Target, a bacterial PTS EIIA type-2 domain-containing protein: MKIADFLSKDCIKIGLTSKSKKDVLEEMVDVLAAAGKIKDKKKVLEALMEREELGSTGIGQGVAIPHGKTDEVGEIVAAFGLSKDGVGFDTLDGDPVNIFFLLLAPHNASGIHLKSLAKISGLLKDKYFRKALSGCHKAEDVLGVISSEEKLKT

Starting nanobody, numbered sequentially along its chain: EVQLVESGGGLVQPGGSLRLSCAASGFTFEKRFMSWVRQAPGKGLEWIGRILDYGLADYNPSLKSLVTISRDNSKNTLYLQMNSLRAEDTATYYCATPGGGGGGPVLAYWGQGTTVTVSS

Co-folded model of the target and the binder:
Amino acid sequence: MKIADFLSKDCIKIGLTSKSKKDVLEEMVDVLAAAGKIKDKKKVLEALMEREELGSTGIGQGVAIPHGKTDEVGEIVAAFGLSKDGVGFDTLDGDPVNIFFLLLAPHNASGIHLKSLAKISGLLKDKYFRKALSGCHKAEDVLGVISSEEKLKT
Amino acid sequence: EVQLVESGGGLVQPGGSLRLSCAASGFTFEKRFMSWVRQAPGKGLEWIGRILDYGLADYNPSLKSLVTISRDNSKNTLYLQMNSLRAEDTATYYCATPGGGGGGPVLAYWGQGTTVTVSS
Repeated sequence: MKIADFLSKDCIKIGLTSKSKKDVLEEMVDVLAAAGKIKDKKKVLEALMEREELGSTGIGQGVAIPHGKTDEVGEIVAAFGLSKDGVGFDTLDGDPVNIFFLLLAPHNASGIHLKSLAKISGLLKDKYFRKALSGCHKAEDVLGVISSEEKLKT
Repeated sequence: EVQLVESGGGLVQPGGSLRLSCAASGFTFEKRFMSWVRQAPGKGLEWIGRILDYGLADYNPSLKSLVTISRDNSKNTLYLQMNSLRAEDTATYYCATPGGGGGGPVLAYWGQGTTVTVSS
């Protein structure tokens, strides 16, 4: 599968403005809601916060992959966000997060959910990929950088 | 109640291999990041690595070539494979997992540990 199959350019926000974990997750859920991807924003935010309570989804080096299962989506969907100033996200390395890749799946899509999380997290381990993402100025740039990286890592 | 129980420690010769297990209960194992941490005698805690709820592992760079972390969600079990063991790998090995967010320690729940001794 390709990441562009579940990440649309309407779900990419360059210039996240939130300063806290809950606020940045709500900002990203608002992006998904505006793109028509979710039914109930409150229930989606609750699912994401419930997952965060089991331990931060920040994976270090300025990256978080917030995720949750909820039937407020009909299929796997993603949002991507960049924060220039970074957001405290309780990561193990103590660094703020600048790159957010949020993933939601309905409960009946657990296999695709797990595969997508592993793929996204694996790509984000590459420092040159993270640097290329951070340099993006518009949503199309983000999708282009992701597509190029997928081709290199197949 | 959250319970983590390590096993598989013991005496091993330099150059040997050992696989440690951590049996988990009292929580939703498949939804949690799981970590391995060790403490050599008279030393502080050293983070070995973690495995994410979706199976990808991150390692302490100094140990990356020596260890492999895996999980079996059907058995609620975390594993640490250690190879090419050295005397300096003598330590008590703990599995640990994060607690709830905000304000508390990042790794809130710990097992009792299992001791590995590397000696000729």

All structures and binding outcomes were computed rather than measured.

## Candidate 1: K31D

The replacement K31D, in the binder's CDR1, improved the modelled interface. The starting design could not be placed reliably on the target, whereas D31 formed a salt bridge with target K69 and a backbone hydrogen bond to target R51. An acid probably suited these basic neighbours better than lysine did. This candidate became the template, the running best on which further replacements were made.

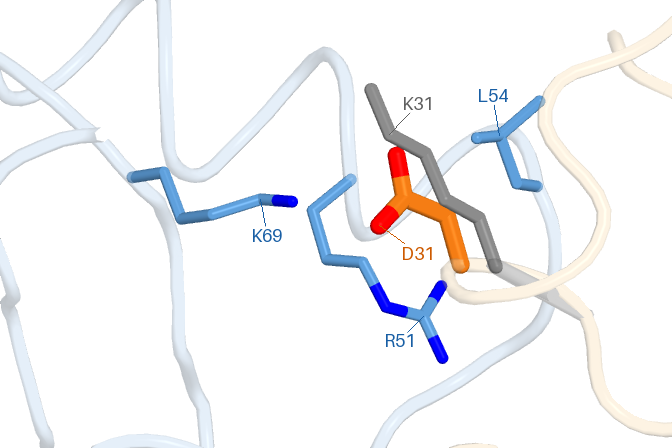
K31D beside target R51, L54 and K69, with the old side chain gray, the new one orange and target residues blue. Throughout, dashed lines are the polar contacts of just the one model drawn; the text counts only contacts that most of the models share.

## Candidate 2: F33P

F33P brought a large predicted gain and was carried forward. In CDR1, phenylalanine had rested against target R51, G55 and S56, while proline lay against target L54. The aromatic ring may have been too bulky for this spot, where a target helix gives way to a loop.

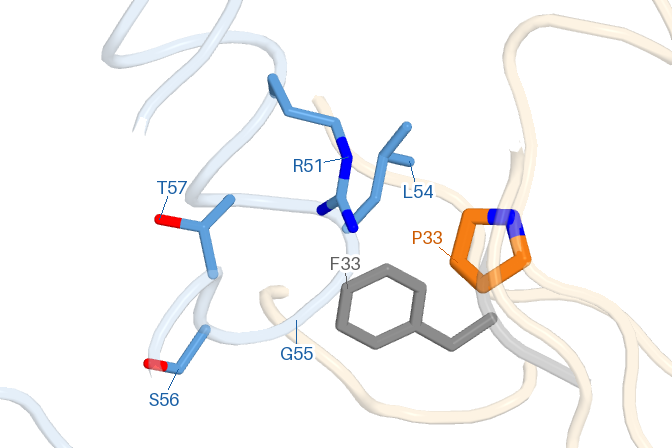
F33P with target R51, L54, G55, S56 and T57.

## Candidate 3: Y54H+G104Y

Y54H+G104Y was a far poorer predicted binder than the template and was dropped. In CDR2, Y54 had nestled among target H67, L114, L117 and S121; histidine kept only the L117 packing and hydrogen-bonded to S121. In CDR3, position 104 exchanged faint contact with target E53 and L54 for equally faint contact with L92. Lost hydrophobic packing was a plausible cause, although neither replacement was tested alone.

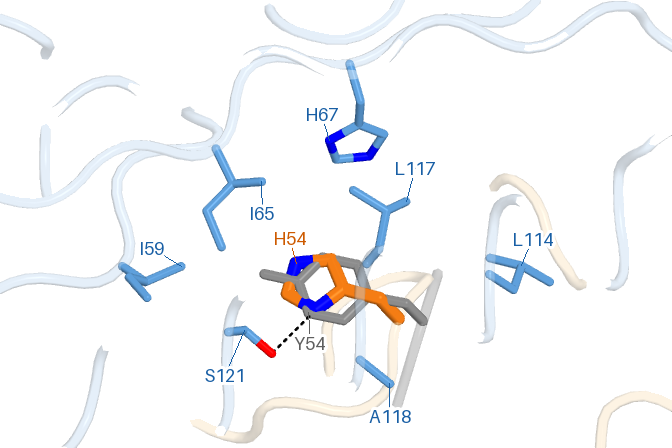
Y54H among target H67, L114, L117 and S121.

## Candidate 4: Y54E+G104L

With Y54E+G104L, the modelled interface deteriorated sharply, and the template stood. No reliable binding arrangement emerged, so the new contacts were unknown. Putting a charge beside target L114 and L117 was probably costly, but the leucine in CDR3 may also have contributed.

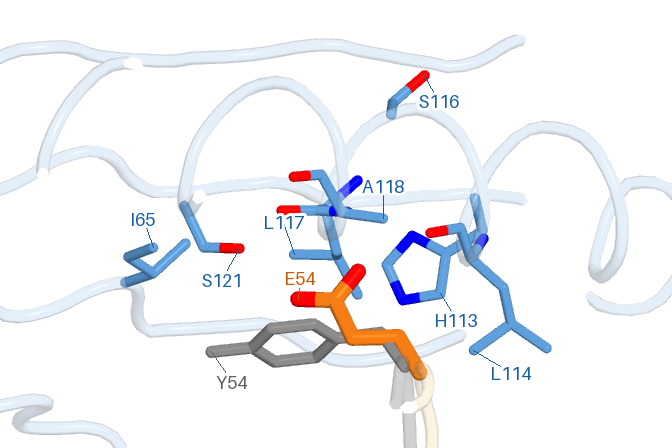
Y54E laid onto the template's pose, near target I65, L114, L117 and S121.

## Candidate 5: L52F

L52F, in CDR2, was predicted to be harmful and was not kept. Leucine had only grazed target R51, and phenylalanine merely brushed R51 and S56. The larger side chain gained no substantial packing, but these contacts did not explain the loss.

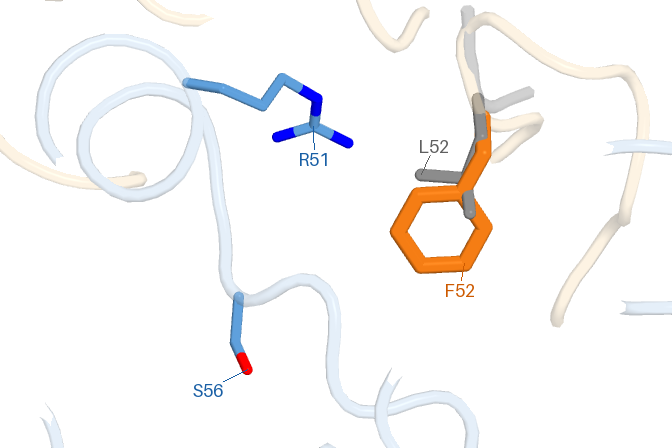
L52F next to target R51 and S56.

## Candidate 6: Y54F

Y54F outperformed the template in silico and took its place. Like tyrosine, phenylalanine sat against target H67, L117 and S121, though the L114 contact was absent from this model. Removing the hydroxyl while keeping the ring probably made the side chain easier to bury on this largely nonpolar patch.

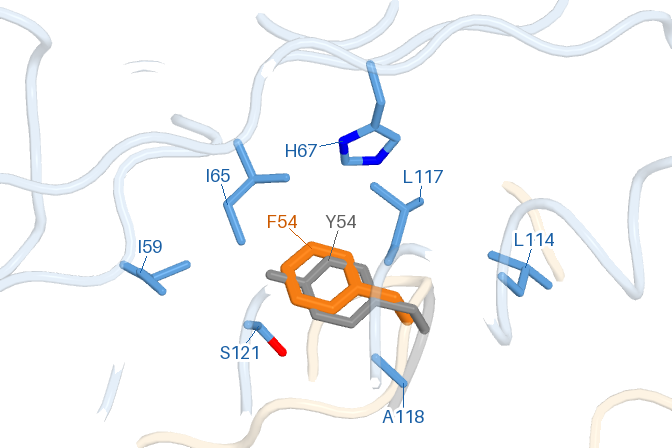
Y54F among target H67, L114, L117 and S121.

## Candidate 7: P33T

P33T produced a predicted loss, so proline stayed. In place of proline's packing against target L54, threonine hydrogen-bonded to the L54 backbone through both its main chain and its side chain, bonded to target R51 and touched G55. Binder W47 and D53 also gained contact with target L92 and L114, respectively. The richer contacts did not account for the result, a reminder that added hydrogen bonds need not give a net benefit.

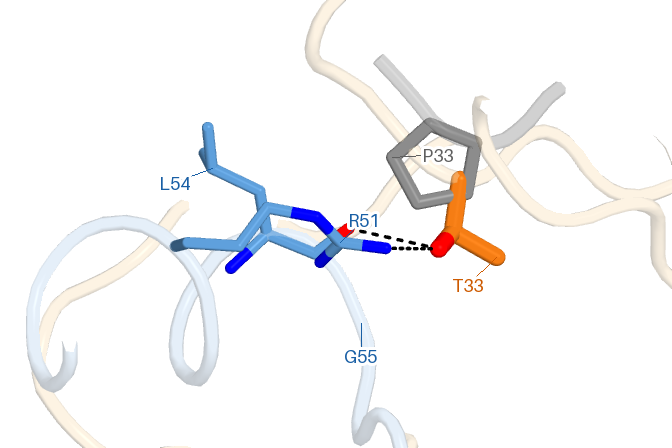
P33T with target R51, L54 and G55.

## Candidate 8: P33T+V106E

P33T+V106E underperformed in silico and was set aside. T33 again traded proline's packing for hydrogen bonds to target R51 and the L54 backbone, plus contact with G55. The binder's W47 and D53 contacts reappeared, and its G100 formed a main-chain hydrogen bond with target E53. Neither valine nor glutamate at CDR3 position 106 engaged the target steadily, which may be why the pair fared much like P33T alone.

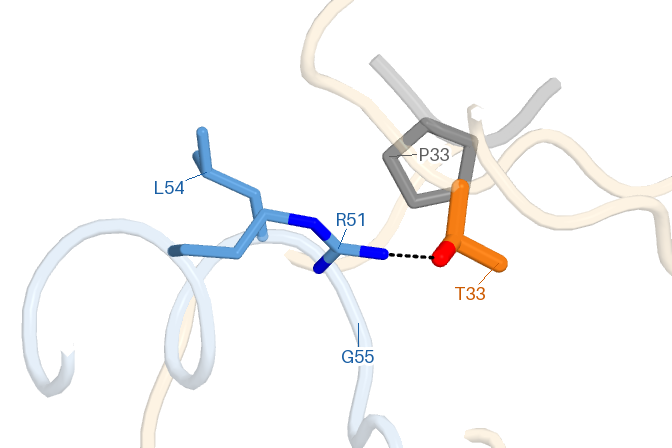
P33T in the paired candidate, beside target R51, L54 and G55.

## Candidate 9: G101Q

G101Q was predicted to be harmless but offered no advantage, and the template was unchanged. Glycine at this CDR3 position had skimmed target E53, and glutamine found no lasting partner, so little appeared to be at stake.

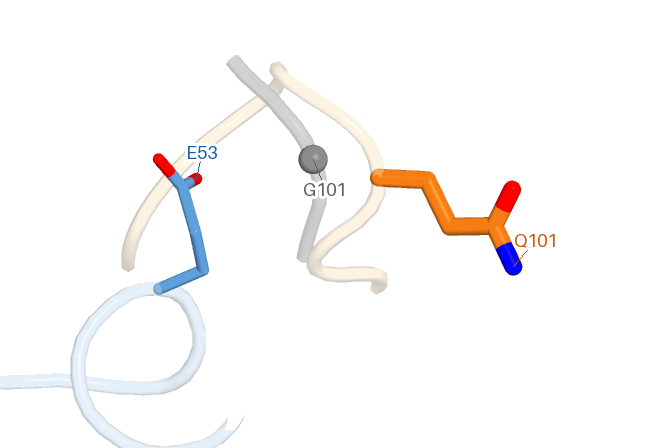
G101Q near target E53.

## Candidate 10: P33T+P105N

P33T+P105N was a better predicted binder and became the template. Where P33 had leaned on target L54, T33 hydrogen-bonded to that residue's backbone and lay against G55. In CDR3, P105 had only brushed target E53, L54 and G55, whereas N105 hydrogen-bonded to the backbone of target D90. Binder W47 gained packing against target L92, and binder R50 bonded to the backbones of target S56 and G58.

Because P33T alone had been a predicted loss, P105N made the difference in this pairing, perhaps by freeing the loop and supplying an amide to anchor it. Its effect alongside P33 was not tested.

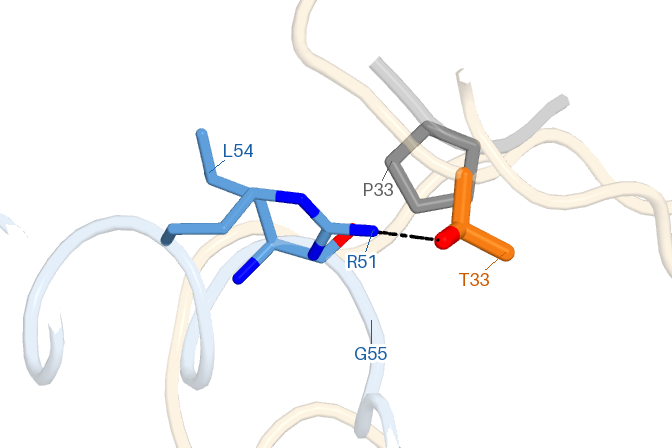
The P33T replacement of this pair, with target R51, L54 and G55.

## Candidate 11: G101Y

G101Y left predicted binding about level and was not adopted. In this template G101 made a backbone hydrogen bond to target E53, which tyrosine only grazed. Binder G103 picked up a backbone bond to the same residue, suggesting that the glycine-rich loop could compensate.

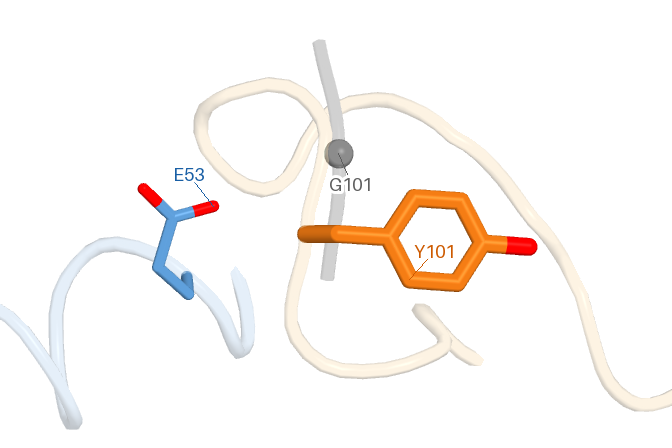
G101Y near target E53.

## Candidate 12: T33I

T33I caused a large predicted loss, and threonine was retained. Isoleucine still touched target G55 but lost the hydrogen bonds to L54. Binder R50, D53 and G103 also lost contacts with target S56, L114 and K21, respectively. A bulkier side chain without a hydroxyl probably sat poorly against the target backbone and unsettled neighbouring loops.

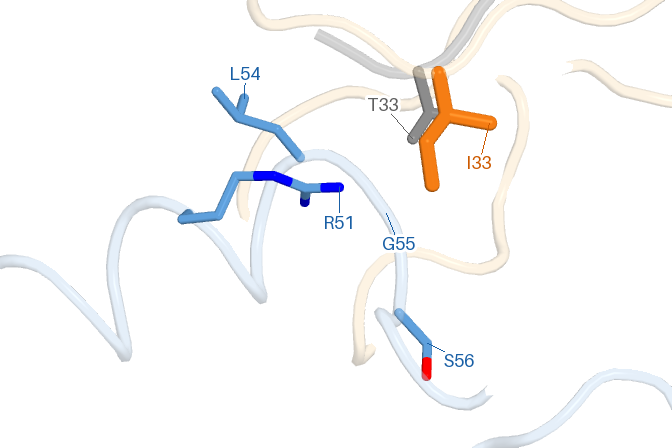
T33I with target R51, L54, G55 and S56.

## Candidate 13: F54R

F54R was predicted to be very harmful and was discarded. The template's phenylalanine lay against target H67, L114, L117 and S121, while the arginine variant could not be positioned with confidence. A flexible, charged side chain was presumably a poor substitute for a ring beside those leucines.

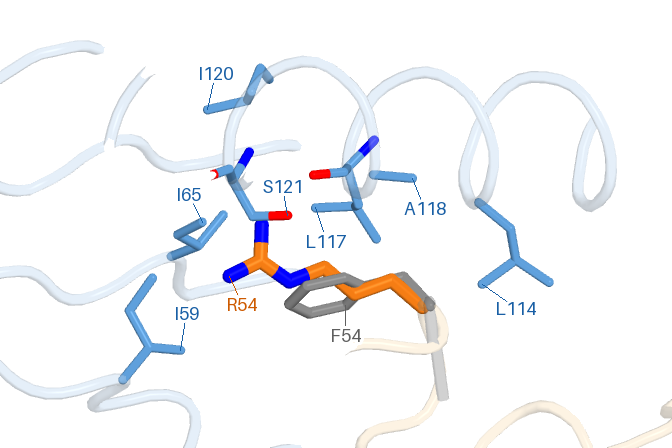
F54R laid onto the template's pose, near target I59, I65, L114, L117 and S121.

## Candidate 14: T33N

T33N roughly matched the template in silico, so T33 remained. Asparagine preserved the main-chain bond with target L54 and the contact with G55, while its side chain bonded to target R51 and the G55 and S56 backbones instead of L54. Binder P98 also came against target G55. Another small polar residue apparently served equally well, with no net benefit from its extra bonds.

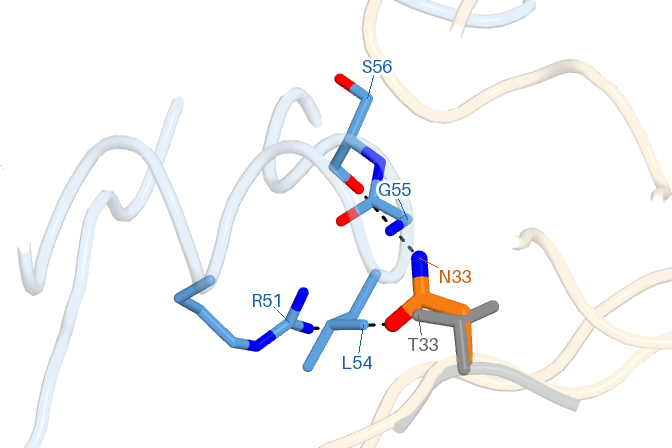
T33N with target R51, L54, G55 and S56.

## Candidate 15: G103W+G104H

The modelled interface deteriorated greatly with G103W+G104H, and both glycines stayed. G103 had made a backbone hydrogen bond to target K21, whereas tryptophan only skimmed E53. H104 settled against target D90 in place of glycine's light contacts with E52, E53, G55 and S56. Binder G100 also lost its main-chain bond with target E53. Bulky residues may have distorted CDR3, but their separate effects were unresolved.

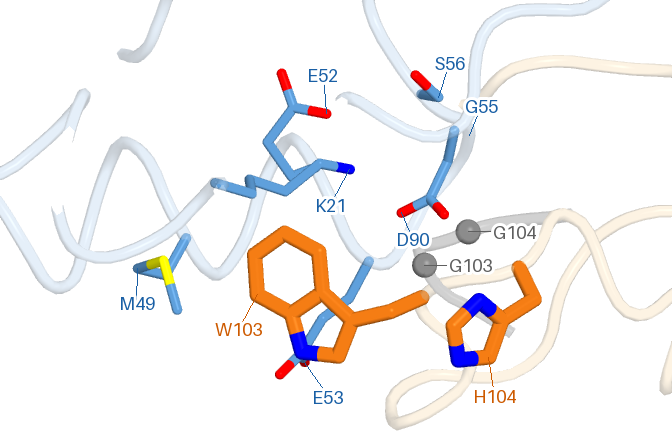
G103W+G104H with target K21, E52, E53, G55, S56 and D90.

## Candidate 16: L52H+D53G

L52H+D53G underperformed by a wide margin in silico and was not carried forward. Position 52 remained peripheral, adding target I59 to faint contacts with R51, S56 and T57. Binder D53 had formed a salt bridge with target R51, a hydrogen bond to H67 and packing against H67 and L114; glycine kept only a trace of the L114 contact. Binder E30 and F54 gained packing against target L114 and I65, respectively, while T33 lost its contact with target G55. Removing the aspartate seemed the likelier cause, though it was not isolated.

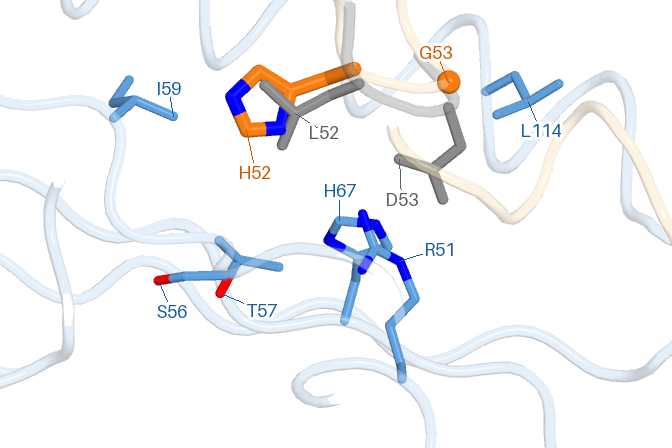
L52H+D53G with target R51, S56, T57, I59, H67 and L114.

## The final design

Candidate 10 ranked highest overall and was a far better predicted binder than the start, from which it differed by K31D+F33T+Y54F+P105N.

Final sequence: EVQLVESGGGLVQPGGSLRLSCAASGFTFEDRTMSWVRQAPGKGLEWIGRILDFGLADYNPSLKSLVTISRDNSKNTLYLQMNSLRAEDTATYYCATPGGGGGGNVLAYWGQGTTVTVSS

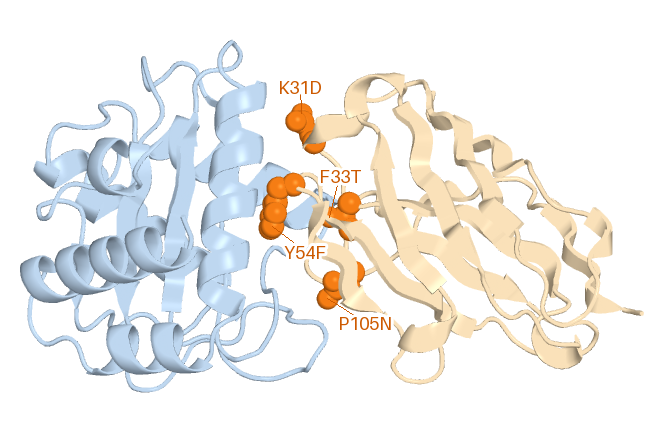
The final complex, with the target pale blue, the binder pale orange and side chains that differ from the start as orange spheres.

## What the predictions favored

The final, confidently modelled interface paired binder acids with the target's basic residues: E30 and D31 with target K69, and D53 with target R51. Beside them, binder position 54 did best with a nonpolar aromatic ring against target H67, L114, L117 and S121, with phenylalanine ahead of tyrosine. Binder W47, R50 and D58 surrounded target L92, though these positions were never varied.

Elsewhere, the predictions favored compact residues close to the target backbone. At binder position 33, proline beat threonine while P105 was present; once N105 was there to reach target D90, threonine and asparagine did similarly well. Binder G100, G101 and G103 held target E53 and K21 through main-chain bonds, and position 101 tolerated larger residues without benefit.

The binder residues to avoid were lysine at 31, phenylalanine or isoleucine at 33, phenylalanine at 52 and arginine at 54. Paired replacements also argued, less directly, against histidine or glutamate at 54, removing the acid at 53, and bulky side chains at 103 and 104.